# A helical minibinder against a Pontibacillus general stress protein

The target was a general stress protein from Pontibacillus, and the sequence used may represent a single domain of it.

Target sequence: MAVTLLQNYNELKEKLAQHERVMLFKHSLTCPISSGAKEAYENYSSETETPMFMLNIQESREFSNKVAEEFGVKHESPQVLLFNGDKVTWNTSHWHIKEGALAKADQ

The binding site was built largely from target loops, which supplied Ser28, Thr30, Cys31, His75, Ser77, Pro78, His94, Trp95, His96 and Lys98. Helices added Pro32, Ile33, Gln58 and Arg61.

Starting sequence of the 76-residue binder: GGVEEMLARLIRDDAAFERVKRRGERRARRLSADARELARLLIATVRNIRAGRMDEDDIEAALVTIRDKRRIVRNQ

Computed backbone of the complex, before any changes:
């Protein structure tokens, strides 16, 4: 499935209400580590039925910060969060964002 | 720490940075995949900081990653 860019926190809330399970990727537009993470995230999206979303941190700083505040998860850049319902049940960051890690967390 | 001091030196000292790049090029075929990735990351990080393209989050991510990769390479 294709990765969908979310523009604001309200869009994320709508997706969390529509799906039992969601991944969100916080991508840094200016960090080379995040380019590799984005590739892994996009590659994994074609192997799962879990809805996968992203935001671009530099374009949506308020959105990115609100995710950390509302769900009580330390902000990292880049970062992937796995939601089950309205709770983050797993996250990883930086060079740990790899297809295998995403697949294992998504079980 | 050590990685912050190394990056600061490479950012301000063109000759030191050129020596690091040339050493990496000479040794590229003998380096492990992890060591080559570390070298590329280090070079890209210095270039991006000099160009003003990295925010505080990016710098922190680079520091963490370089530190972790150096540990992996040292243990090989």
């Amino acid at each position: 499935m294709a990765v969908t860019l979310l523009q604001n926190y309200n869009e994320l809330k709508e997706k969390l209400a529509q799906h039992e399970r969601v991944m969100l990727f916080k991508h840094s537009l200016t960090c080379p580590i995040s380019s590799g993470a984005k590739e892994a995230y996009e590659n994994y999206s074609s192997e799962t039925e879990t809805p996968m979303f992203m935001l671009n941190i530099q374009e949506s700083r308020e959105f990115s910060n609100k995710v950390a505040e509302e769900f009580g998860v330390k902000h990292e850049s880049p970062q992937v969060l796995l939601f089950n319902g309205d709770k983050v049940t797993w996250n990883t960051s930086h060079w740990h964002i790899k297809e295998g890690a995403l697949a294992k967390a998504d079980q | 720490g050590g990685v912050e001091e190394m990056l600061a030196r490479l950012i301000r000292d063109d000759a030191a940075f050129e020596r690091v790049k040339r050493r990496g090029e000479r040794r590229a075929r003998r380096l492990s995949a992890d060591a080559r990735e570390l070298a590329r990351l280090l070079i890209a990080t210095v270039r991006n900081i000099r160009a003003g393209r990295m925010d505080e989050d990016d710098i922190e991510a680079a520091l963490v990653t370089i530190r972790d990769k150096r540990r992996i390479v040292r243990n090989q």

All structures and effects on binding described here came from computation, not experiment. Each variant carried one substitution in the binder and was compared with the parent, meaning the best design up to that point.

## Ala28→Arg

The model predicted that Ala28→Arg left the interface about as strong as before. Neither side chain made lasting contact with the target from this spot in helix 2. A hydrogen bond elsewhere, from binder Asp68 to target Trp95, disappeared at no evident cost. The parent was kept.

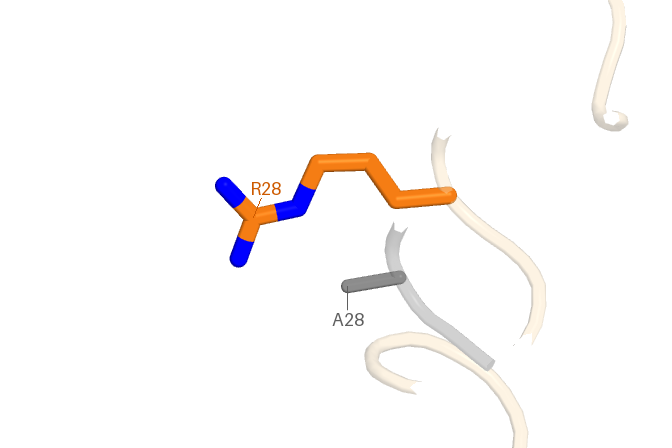
Ala28→Arg, with the old side chain in gray and the new in orange; target residues, blue in these close-ups, are too distant to appear. The close-ups each come from a single predicted structure, whose polar contacts are dashed; a bond that most other predictions lack is treated as absent in the text.

## Thr65→Val

Predicted affinity for the Thr65→Val variant stayed about the same. In helix 4, threonine had rested against target Ile33 and Trp95. Valine, similar in shape but lacking the hydroxyl, kept both contacts and added His94.

The binder also shifted. Its Leu41 moved from target Ile33 to Pro32, and its Asn48 met target Thr30, hydrogen-bonding to the backbone. Binder Asp57 lost its links to target Arg61 and His75. These gains and losses may have cancelled, and Thr65 stayed.

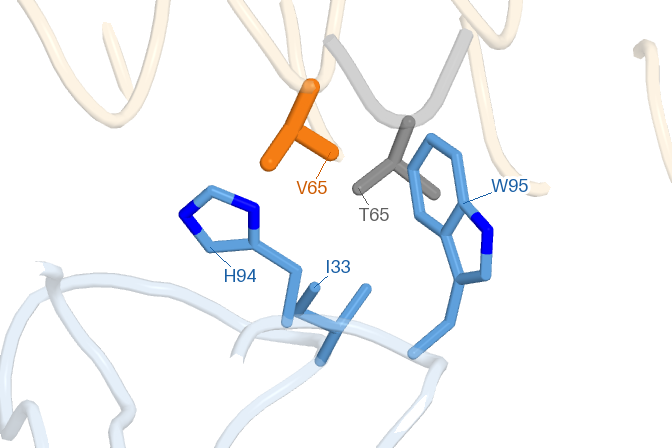
Thr65→Val with target Ile33, His94 and Trp95.

## Ile72→Glu

The Ile72→Glu form of the binder was expected to grip the target less tightly. Isoleucine in helix 4 had lain against target Trp95, whereas the variant could not be placed reliably. A charged carboxylate was probably a poor replacement for a hydrocarbon beside the indole ring. Ile72 was retained.

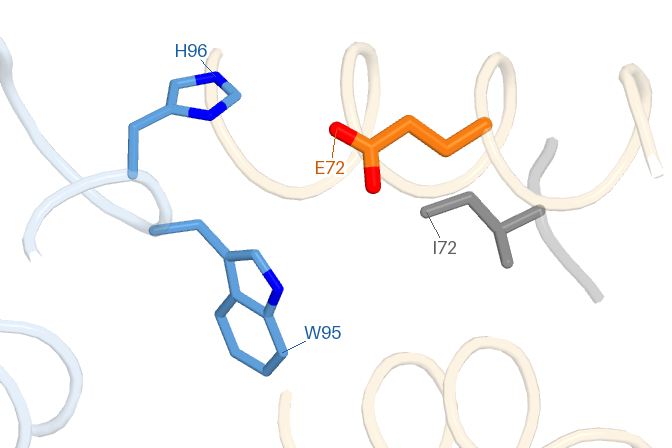
Ile72→Glu with target Trp95 and His96.

## Asp57→Asn

Following Asp57→Asn, the complex showed impaired binding in the model. This helix 4 aspartate had formed a salt bridge with target Arg61, hydrogen-bonded to His75 and touched Ser77. The variant's position on the target was uncertain. Asparagine has nearly the same shape but is neutral, suggesting that the charge mattered. Asp57 stayed.

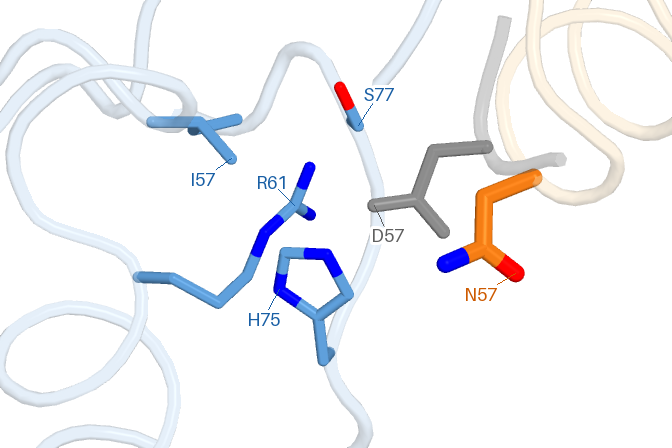
Asp57→Asn, with the variant overlaid on the parent's pose, near target Ile57, Arg61, His75 and Ser77.

## Val64→Ser

With Val64→Ser introduced, the binder's predicted affinity fell. Valine in helix 4 had leaned on target His94, and no dependable arrangement emerged with serine. The smaller, polar side chain may have offered too little nonpolar surface to the histidine ring. The substitution was dropped.

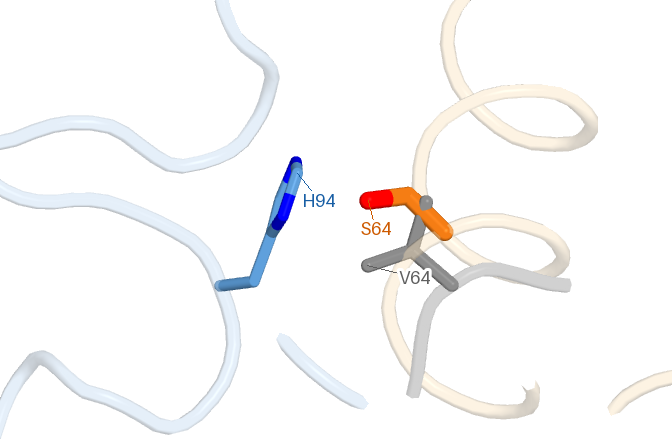
Val64→Ser with target His94.

## Ala28→Gly

The model indicated that Ala28→Gly left binding roughly intact. Like alanine and arginine, glycine had no persistent target contact at this helix 2 position. Although glycine tends to destabilize helices, no penalty was apparent. The parent was unchanged.

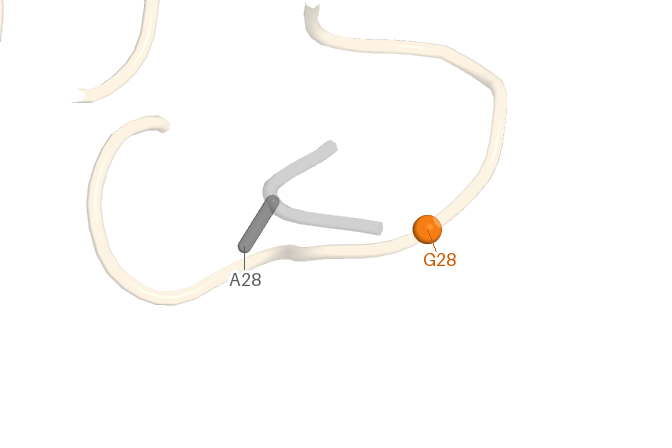
Ala28→Gly, with the old binder overlaid on the new pose and no target residue near enough to draw.

## Asp58→Val

Computed affinity for the Asp58→Val variant went down. From helix 4, the aspartate had hydrogen-bonded to target Ser28 and Thr30 while sitting against Thr30 and Cys31. The model found no trustworthy placement for the variant. Valine's side chain cannot form hydrogen bonds, so it probably left this polar loop without a partner. Asp58 was kept.

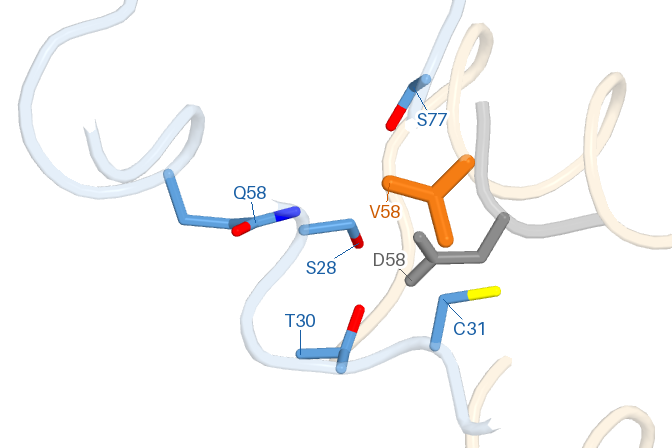
Asp58→Val with target Ser28, Thr30, Cys31, Gln58 and Ser77.

## Leu41→Asp

The Leu41→Asp form was predicted to grip the target more tightly. Both residues touched target Ile33 from helix 3, and aspartate gained no hydrogen bond or salt bridge with the target. The contacts therefore did not explain the result, which was unusual for a charge placed beside a hydrophobic residue. This variant became the parent.

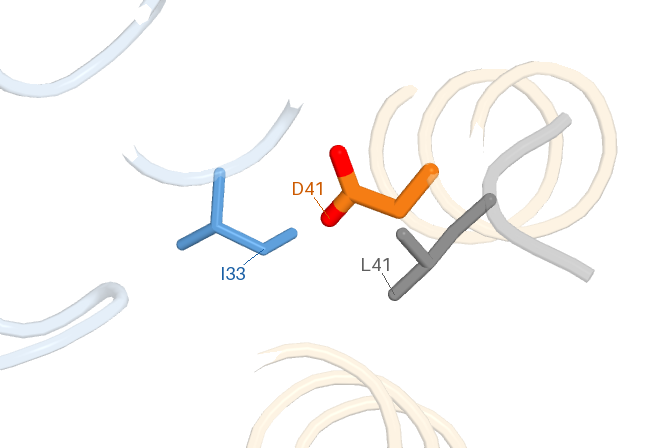
Leu41→Asp with target Ile33.

## Met54→Tyr

Following Met54→Tyr, modelled binding was impaired. Tyrosine in the loop before helix 4 still met target Pro32, as methionine had. However, binder Ala44 lost contact with that proline, and the parent's salt bridge from binder Glu37 to target Lys98 broke. The bulky, rigid ring may have nudged helix 3 away from the target. Met54 remained.

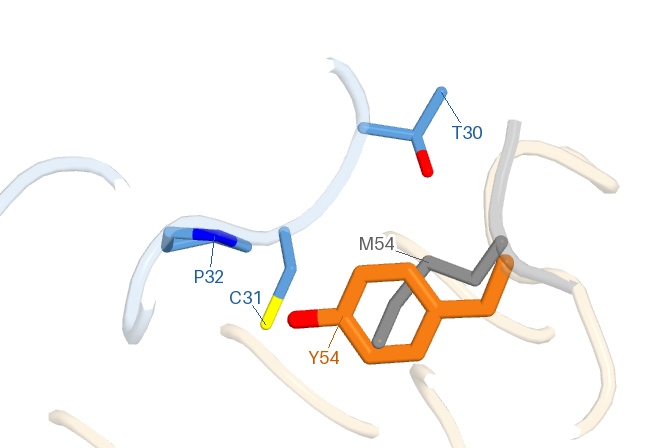
Met54→Tyr with target Thr30, Cys31 and Pro32.

## Thr65→Asp

With Thr65→Asp introduced, predicted affinity fell sharply. Threonine had nestled against target Ile33 and Trp95, but the aspartate variant had no well-defined binding position. Since valine had been tolerated, losing the hydroxyl was an unlikely cause. More plausibly, this nonpolar patch suited a small, branched, neutral residue and could not accommodate a charge. Thr65 was retained.

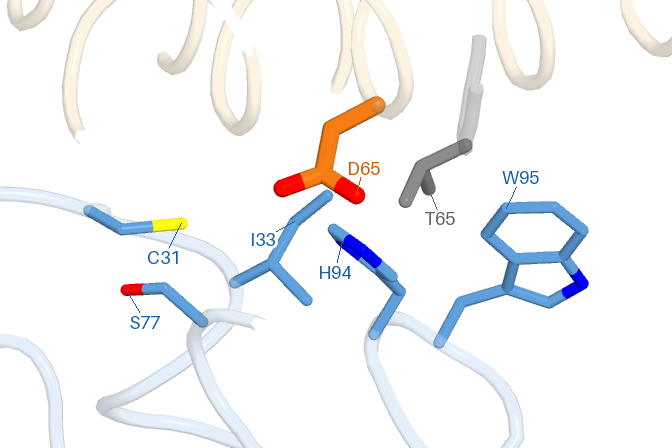
Thr65→Asp with target Cys31, Ile33, Ser77, His94 and Trp95.

## Val64→His

The model predicted that Val64→His weakened the interface. In this parent, valine only grazed target His94 and Trp95. Histidine made fuller contact with His94, so a loss of packing did not account for the result. Together with the serine variant, this hinted at a preference for a compact nonpolar residue. Val64 stayed.

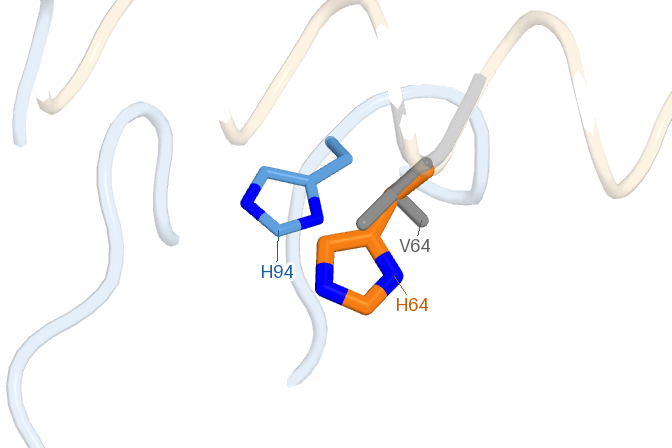
Val64→His with target His94.

## Asn48→Ala

Predicted affinity for the Asn48→Ala variant went up. Asparagine in helix 3 had only brushed target Pro32, whereas alanine settled against it. A methyl group probably matched the nonpolar proline ring better than an amide did, and alanine also favors helix formation. Ala48 joined Asp41 in the new parent.

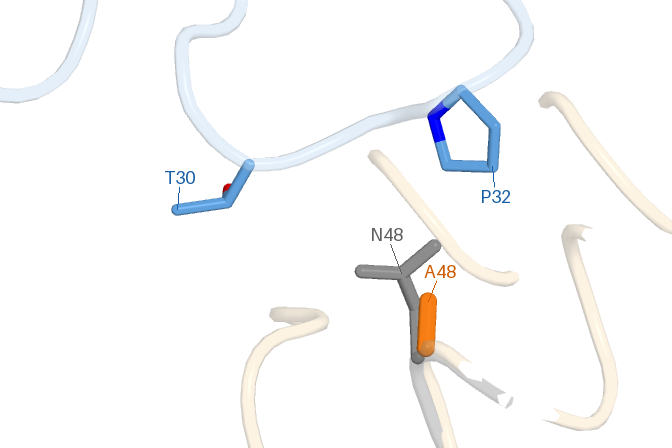
Asn48→Ala with target Thr30 and Pro32.

## Asp41→Leu

The Asp41→Leu form, which restored the original residue, was expected to grip the target far less tightly. Leucine still touched target Ile33, but binder Ala61 lost its contact with that residue. Leucine may have altered how helices 3 and 4 sat around Ile33, although the contacts said little about why the drop was so large. Asp41 was kept.

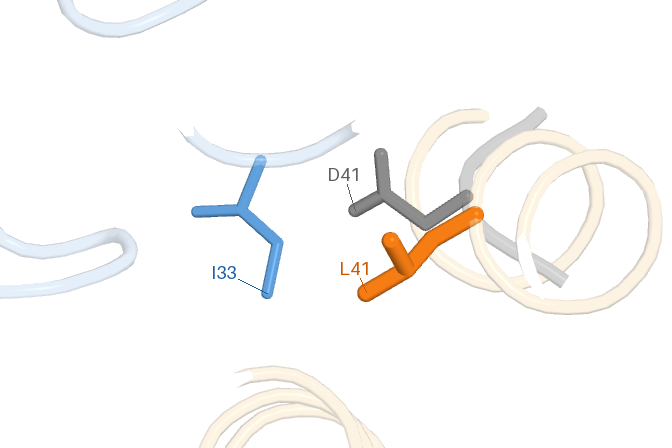
Asp41→Leu with target Ile33.

## Thr45→Ser

Following Thr45→Ser, the complex showed improved binding in the model. Threonine in helix 3 had made glancing contact with target Pro32, and serine lightly touched both Pro32 and Ile33. Removing a methyl group may have eased the fit, though such faint contacts were weak evidence. Ser45 was carried forward.

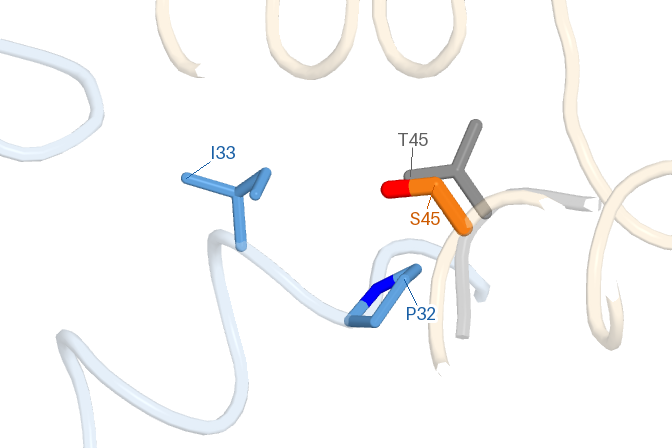
Thr45→Ser with target Pro32 and Ile33.

## Asp41→Glu

With Asp41→Glu introduced, computed affinity fell. Glutamate kept the negative charge and the contact with target Ile33, so charge alone was not enough. Given the leucine results, the position seemed to need a side chain that was both short and acidic, though the contacts did not show why. Asp41 remained.

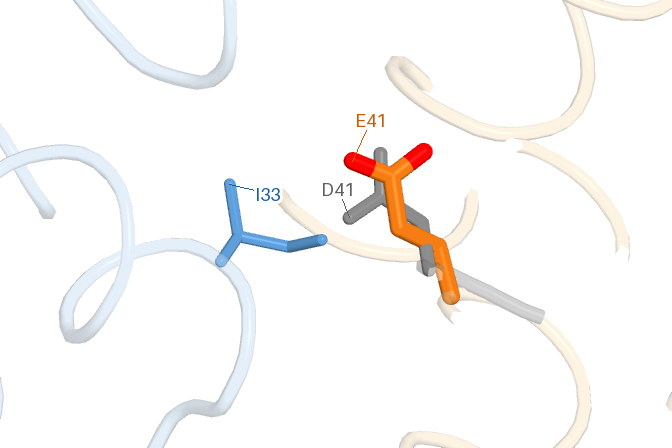
Asp41→Glu with target Ile33.

## Leu42→Ile

The model indicated that Leu42→Ile made little difference to binding. Although it sat next to binder Asp41 in helix 3, neither leucine nor its isomer engaged the target consistently, which probably explained the tolerance. The parent was kept.

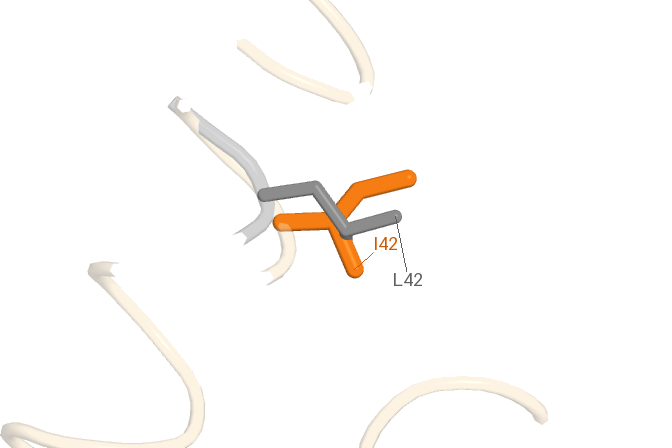
Leu42→Ile, with no target residue near enough to draw.

## The final design

The best design combined Leu41→Asp, Asn48→Ala and Thr45→Ser, all in helix 3. It was predicted to bind far better than the starting design, and its interface was modelled with confidence.

Final sequence: GGVEEMLARLIRDDAAFERVKRRGERRARRLSADARELARDLIASVRAIRAGRMDEDDIEAALVTIRDKRRIVRNQ

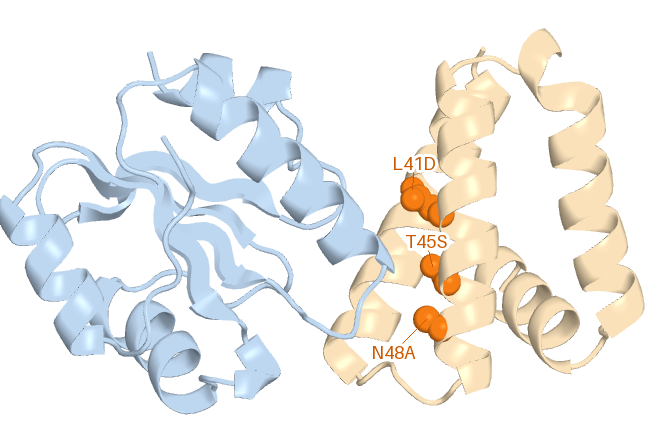
The final complex, with the target in pale blue, the binder in pale orange and the side chains that differ from the start as orange spheres.

## What the predictions favored for this target

Helix 4 carried much of the interface. The predictions favored aspartate at binder position 57, facing target His75 and Ser77 near Arg61, and at 58, hydrogen-bonding to target Ser28 and Thr30. Along target Ile33, His94 and Trp95, they favored branched, uncharged side chains: valine at 64, threonine or valine at 65 and isoleucine at 72.

Around target Pro32 and Ile33, helix 3 did best with small residues, namely Asp41, Ser45 and Ala48, supported by flexible Met54 in the following loop. Binder Glu37 and Asp55 formed salt bridges with target Lys98 and Arg61, respectively, while binder Ala44, Ala61, Asp68 and Lys69 added further contacts, but none of these was varied. Binder positions 28 and 42 tolerated the substitutions tried.

The predictions argued against removing the carboxylate at binder position 57 or 58 and against adding one at 65 or 72. They also disfavored serine or histidine at 64, tyrosine at 54, and leucine or glutamate at 41.